# Mutating an antibody Fv against a Rieske domain

The antibody covered a surface made mostly of loops, where exposed phenylalanines and other hydrophobic side chains lay among histidines, acidic residues and accessible backbone groups. This surface belonged to a Rieske domain-containing protein from Alphaproteobacteria.

Target sequence: MAGEWHLVAETDDIEEEDVIGVNVEGTAIAVYNVSGEFYATENICTHAFAFLSEGIVIDDIIECPVHQGRFHIPSGKPKGAPVSVALDTYATKVEDGKVYVRIDGGE

Starting Fv: VH: QVQLVQSGAEVKKPGASVKVSCKASGYTFADYPIHWVRQAPGQGLEWMGYILPKLDIRKYNEKFKGKATMTSDTSASTAYMELSSLRSDDTAVYYCARQYGYEWVLDYWGQGTTVTVSS VL: DIVMTQSPSTLSASVGDRVTITCKASQSIDDDLAWYQQKPGKAPKLLISDTSTLESGVPSRFSGSGSGTEFTLTISSLQPDDFATYFCQQEYNVLLTFGQGTKLEIK

All structures and binding effects described here were predicted by computation, and none was measured. Numbering is sequential along each chain and follows no antibody scheme. Antibody residues are labelled heavy or light; unlabelled residues belong to the target.

At the start, all three heavy-chain binding loops (CDRs) converged on F49, and heavy W104 lay against I44, H47, A48 and F49. CDR-H2 also reached N23, G26 and A28, while CDR-L3 met T46, H47, P82 and V85.

## Heavy Y50W

Heavy Y50W, in CDR-H2, left predicted affinity about the same. The tyrosine had rested against F49, and the larger indole reached I44 as well. Small gains in CDR-L3 came with the loss of the salt bridge from heavy K59 to D88, so the changes may have cancelled. The starting design remained the running best.

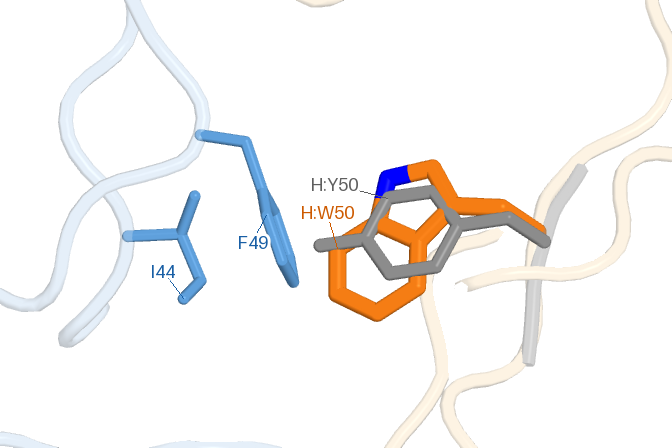
Heavy Y50W beside I44 and F49, with the old side chain gray, the new one orange and target residues blue. Only one of the repeated predictions is pictured each time, with dashes for its possible hydrogen bonds; some don't hold up in repeat predictions, and the text doesn't count them.

## Heavy D56Q, E103I and W104D

The mutant combining heavy D56Q, E103I and W104D scored far below the running best. It could not be placed reliably on the target, so its contacts were unknown. Trading the broad hydrophobic face of heavy W104 for a small charged group was a plausible cause, although the three mutations could not be separated.

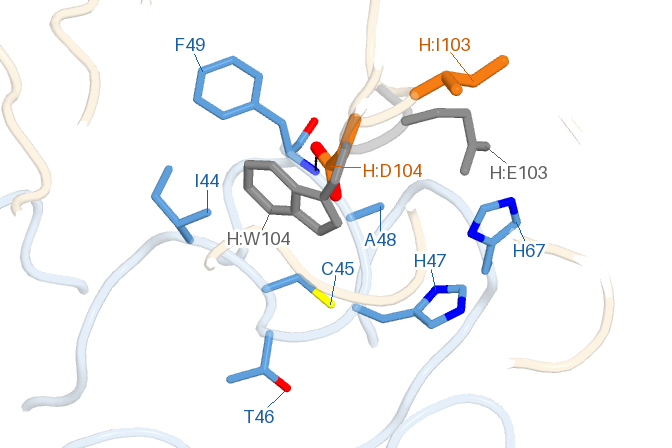
Heavy W104D and E103I with target residues I44 to F49 and H67.

## Heavy L52I with light N93D and V94Q

Predicted affinity increased with heavy L52I, light N93D and light V94Q. The first two kept their predecessors' contacts, with F49 and V85 respectively. Light Q94 retained the backbone hydrogen bond to T46 and added a bond to E42, which valine's side chain could not offer.

Nearby, heavy W104 gained a bond to the T46 backbone, and heavy Y50 shifted from F49 to I44. No single mutation could be credited, and all three entered the running best.

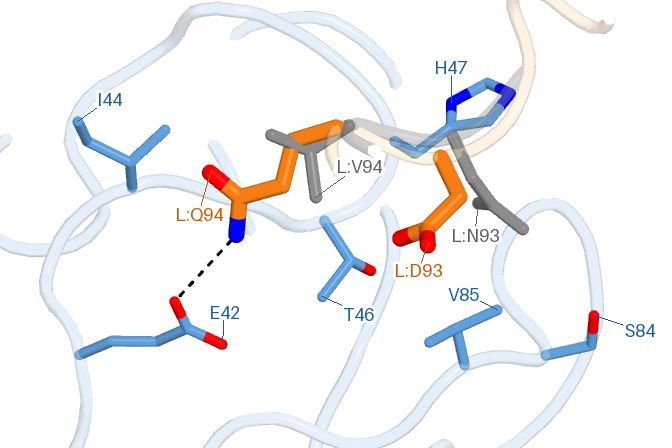
Light V94Q and N93D among target residues including E42, T46 and V85.

## Heavy Y50F

Heavy Y50F was expected to enhance affinity and was carried forward. The ring lay against I44 with or without its hydroxyl. The visible change was at light Q94, which gave up E42, bonded to the backbone of I44 and C45, and settled against T46. Removing the hydroxyl may have let that glutamine adopt a better position.

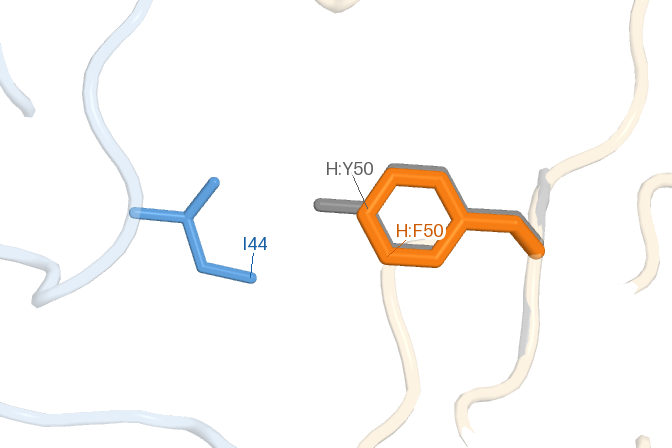
Heavy Y50F next to target I44.

## Light D93V

With light D93V, predicted affinity decreased. Valine touched V85 as aspartate had, but neighbouring light Y92 lost a hydrogen bond that it made to the S84 backbone in the running best. A hydrophobic partner evidently did not call for a hydrophobic residue here; the aspartate may have helped through its charge or by shaping CDR-L3.

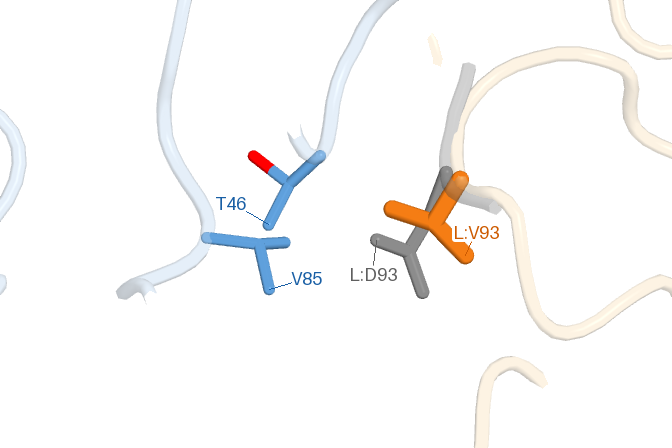
Light D93V with target T46 and V85.

## Heavy I52L with light D93N and Q94V

Heavy I52L, light D93N and light Q94V, which restored three starting residues, together scored below the running best. Heavy L52 reached both F49 and F51, but light N93 only grazed the target, and light V94 could not bond to the I44 and C45 backbone. The heavy K59 bridge to D88 and the heavy W104 bond to T46 also disappeared. Extra hydrophobic contact apparently did not repay these polar losses.

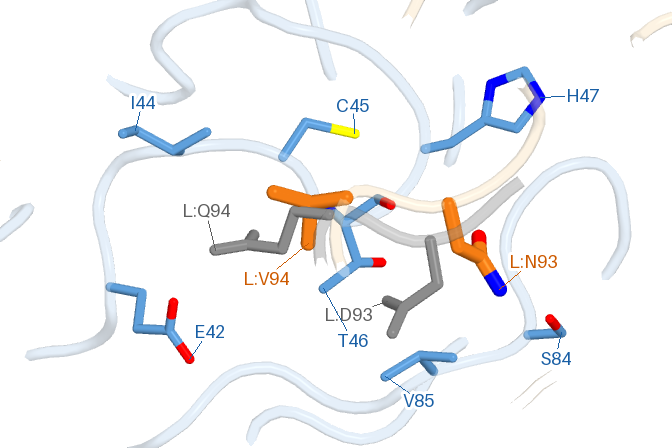
Light Q94V and D93N near target residues including I44, C45, T46 and V85.

## Heavy R58I, Q99N and W104F

Together, heavy R58I, Q99N and W104F were expected to reduce affinity greatly. Heavy I58 kept the backbone bond to G26, and heavy N99 leaned on F49. Heavy F104 covered T46 through F49 but missed I44 and, lacking the indole NH, lost the bonds to the T46 and H47 backbone. This suggested that an aromatic ring alone was insufficient, though the other mutations may have contributed.

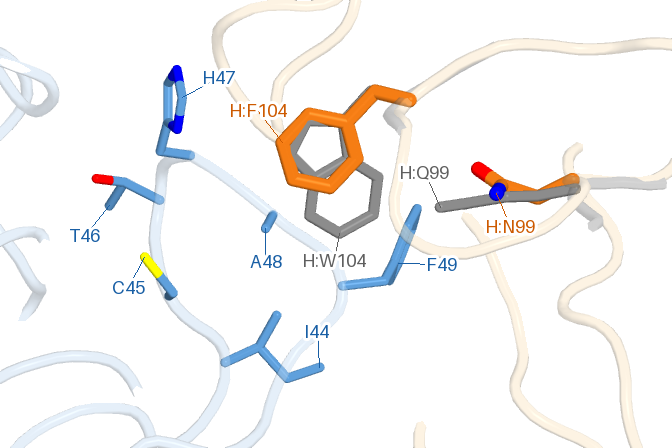
Heavy W104F and Q99N along target residues I44 to F49.

## Heavy D56G

Heavy D56G scored about level with the running best and was not kept. The aspartate residue had made a backbone hydrogen bond with N23, whereas glycine only brushed N23 and G26. Neither that bond nor the acidic side chain seemed to contribute much.

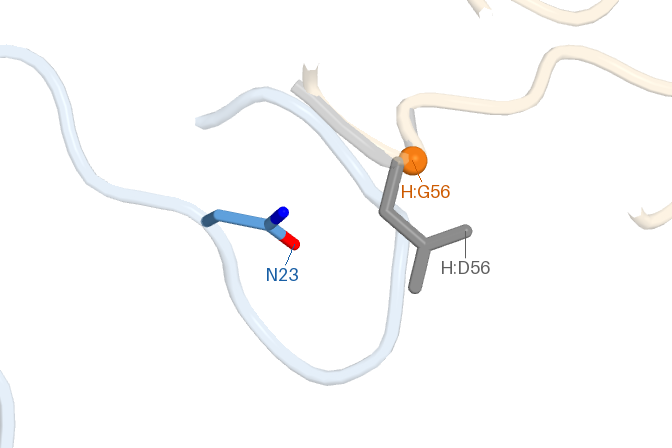
Heavy D56G beside target N23.

## Light D93R

Predicted affinity decreased sharply with light D93R. Arginine still met V85, but light Y92 lost its packing and backbone bond at S84, and heavy W104 lost its bond to T46. With aspartate ahead of neutral valine and arginine far behind, a preference for negative charge was a reasonable inference. No salt bridge accounted for it, however, and arginine's bulk may also have mattered.

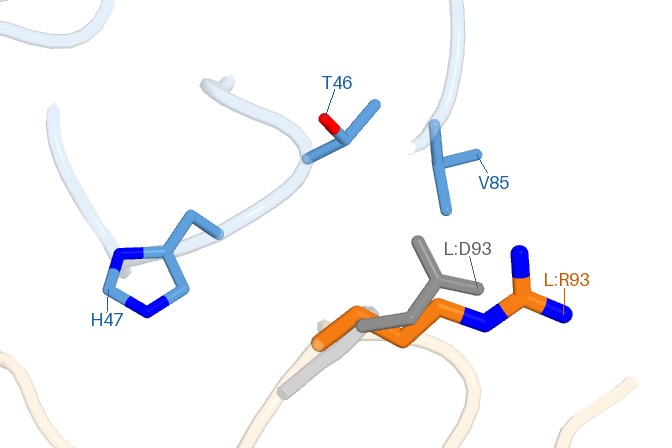
Light D93R with target T46, H47 and V85.

## Heavy D56N

Heavy D56N made no appreciable difference to predicted affinity. Like glycine, asparagine lost the N23 bond and barely reached the target, while heavy R58 picked up a bond to the E25 backbone. The position again looked tolerant, and the aspartate stayed.

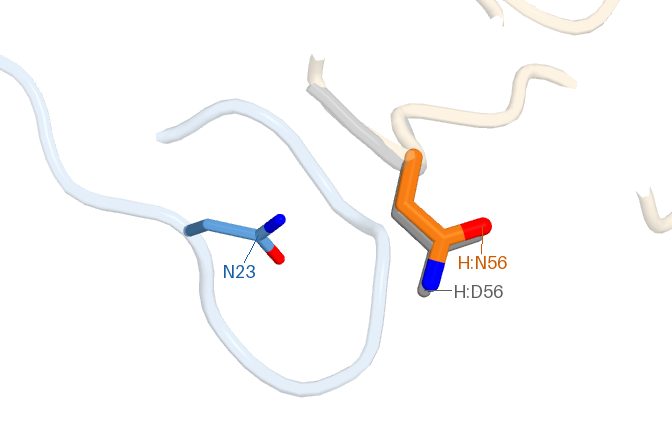
Heavy D56N beside target N23.

## Light Q94T

Light Q94T was expected to reduce affinity. Threonine preserved the main-chain bond with T46, which needs no particular side chain, but lost the bonds to I44 and C45. Polar contacts to D88, T46 and S84 fell away elsewhere, as they had in the mutant that restored valine here. Polarity alone therefore seemed inadequate without glutamine's reach and amide group.

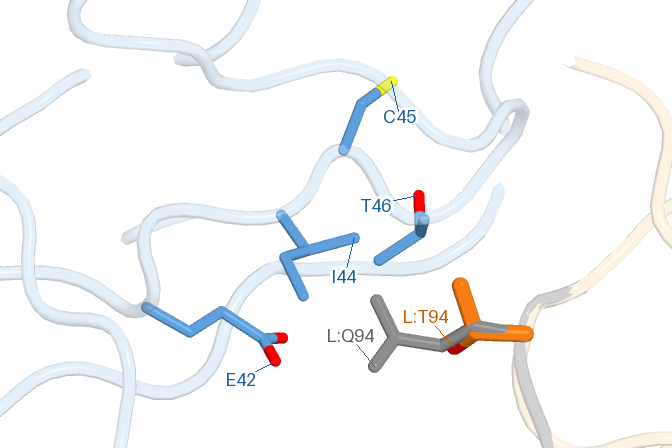
Light Q94T with target E42, I44, C45 and T46.

## Heavy W104M

Heavy W104M scored far below the running best. Tryptophan had spanned I44, H47, A48 and F49 while bonding to the target backbone; methionine retained only the F49 contact. This mutant isolated the position, and it suggested that a flexible hydrophobic chain could not replace a large, flat ring carrying a hydrogen-bond donor.

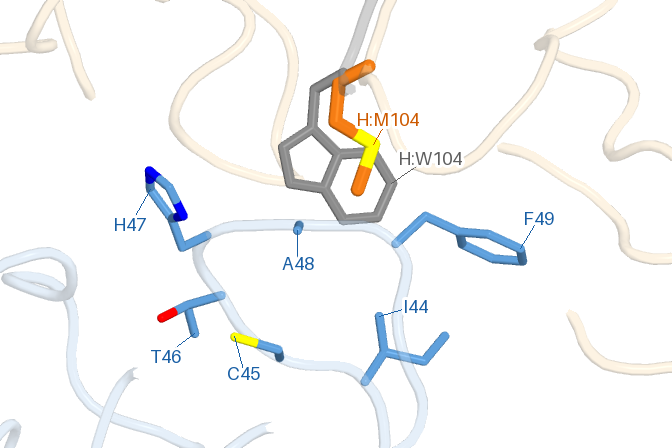
Heavy W104M along target residues I44 to F49.

## Heavy R58Q

Predicted affinity held roughly steady with heavy R58Q, so the running best did not change. Both residues bonded to G26 from backbone to backbone, which probably explained why the side chain mattered little. New light-chain contacts with V85 and E42 brought no evident benefit.

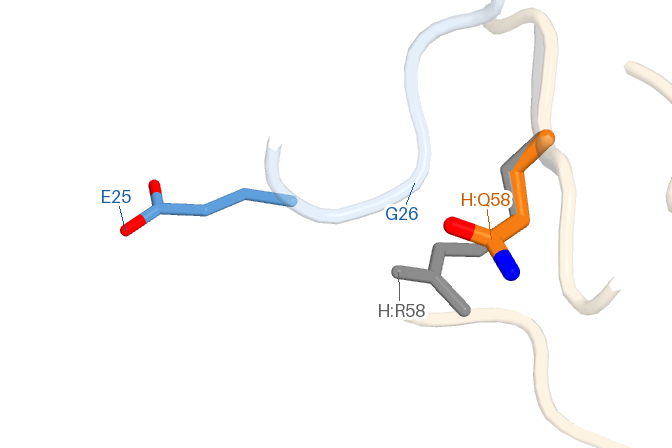
Heavy R58Q near target E25 and G26.

## Heavy Q99Y

Heavy Q99Y, at the base of CDR-H3, was expected to reduce affinity substantially. Glutamine had only skimmed F49, and tyrosine made no lasting target contact, so the contacts did not explain the loss. The bulky ring may have disturbed the loop that presented heavy W104.

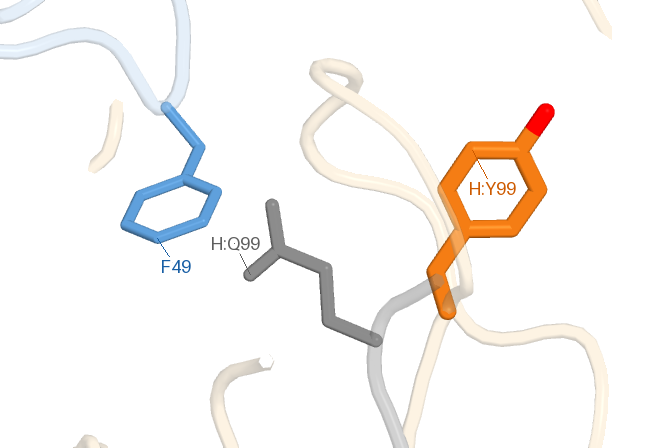
Heavy Q99Y with target F49.

## Heavy Q99I

Heavy Q99I scored below the running best. Isoleucine pressed against F49 more fully than glutamine had, and other residues gained contacts with F51 and V85, so again the contacts offered no explanation. Glutamine may have had a structural role within the antibody that its replacements filled poorly.

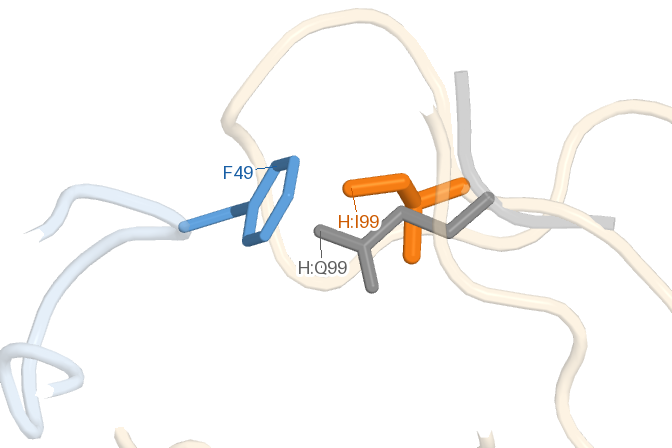
Heavy Q99I with target F49.

## Light Y92Q

With light Y92Q, predicted affinity increased, and the mutant became the running best. Glutamine gave up tyrosine's packing against H47 and S84 and its bond to the S84 backbone, but still bonded to the P82 backbone and the S84 side chain. Heavy E103 gained a hydrogen bond to H67. A slimmer polar residue may have fitted this edge better, even with less direct contact.

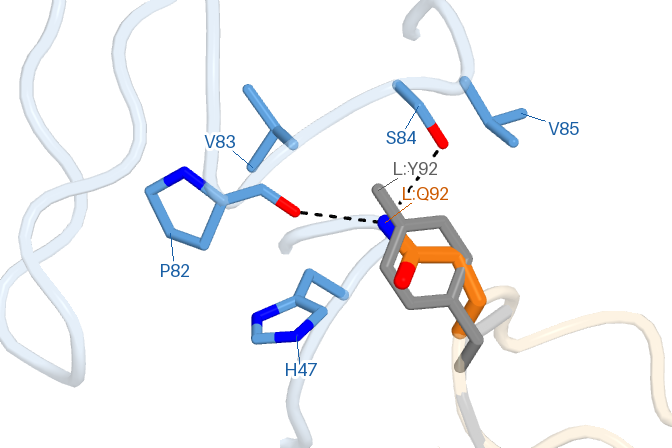
Light Y92Q with target H47 and P82 to V85.

## Heavy D31Y and I57L with light D93V

The combination of heavy D31Y, heavy I57L and light D93V scored far below the running best. Heavy Y31 lost the aspartate's faint contact with F49, while heavy L57 extended from A28 to N23 and F51. Light V93 stayed against V85, but light Q92 lost its bond to S84. Light D93V had already lowered predicted affinity alone and probably contributed again; the heavy mutations' share was unresolved.

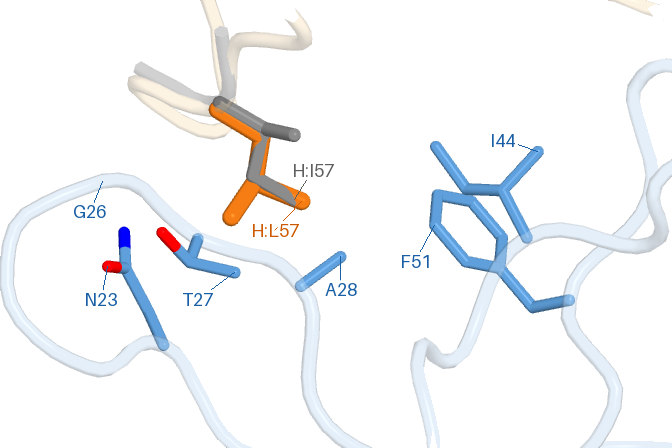
Heavy I57L among target residues including N23, A28 and F51.

## The final design

The best design overall carried heavy Y50F and L52I with light Y92Q, N93D and V94Q. It scored far above the starting Fv, and its interface was predicted with confidence.

Final Fv: VH: QVQLVQSGAEVKKPGASVKVSCKASGYTFADYPIHWVRQAPGQGLEWMGFIIPKLDIRKYNEKFKGKATMTSDTSASTAYMELSSLRSDDTAVYYCARQYGYEWVLDYWGQGTTVTVSS VL: DIVMTQSPSTLSASVGDRVTITCKASQSIDDDLAWYQQKPGKAPKLLISDTSTLESGVPSRFSGSGSGTEFTLTISSLQPDDFATYFCQQEQDQLLTFGQGTKLEIK

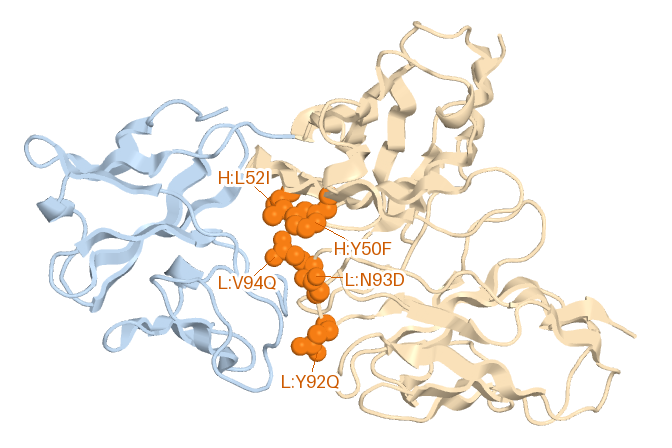
The final complex, with the target pale blue, the antibody pale orange and side chains that differ from the start as orange spheres.

## What this target wants from a binder

The predictions favored a binder centred on the target loop from I44 to F49. Tryptophan at heavy 104 supplied both broad packing and bonds to that loop's backbone, and glutamine at light 94 was long enough to reach the backbone too. Around them, the preferred residues were phenylalanine at heavy 50, a small acidic side chain at light 93, and glutamine at light 92 facing P82 and S84.

Isoleucine at heavy 52 met F49 but was never tested alone. Heavy P33, L55, K59 and Y102 and light D32 also contacted the target, though none was mutated. Heavy 56 and 58, which made backbone bonds, tolerated the single mutations tried.

The predictions argued against smaller residues at heavy 104, short branched ones at light 94, valine or arginine at light 93, and tyrosine or isoleucine in place of heavy Q99. Overall, they favored well-placed hydrogen bonds around the central tryptophan over simply adding hydrophobic contact.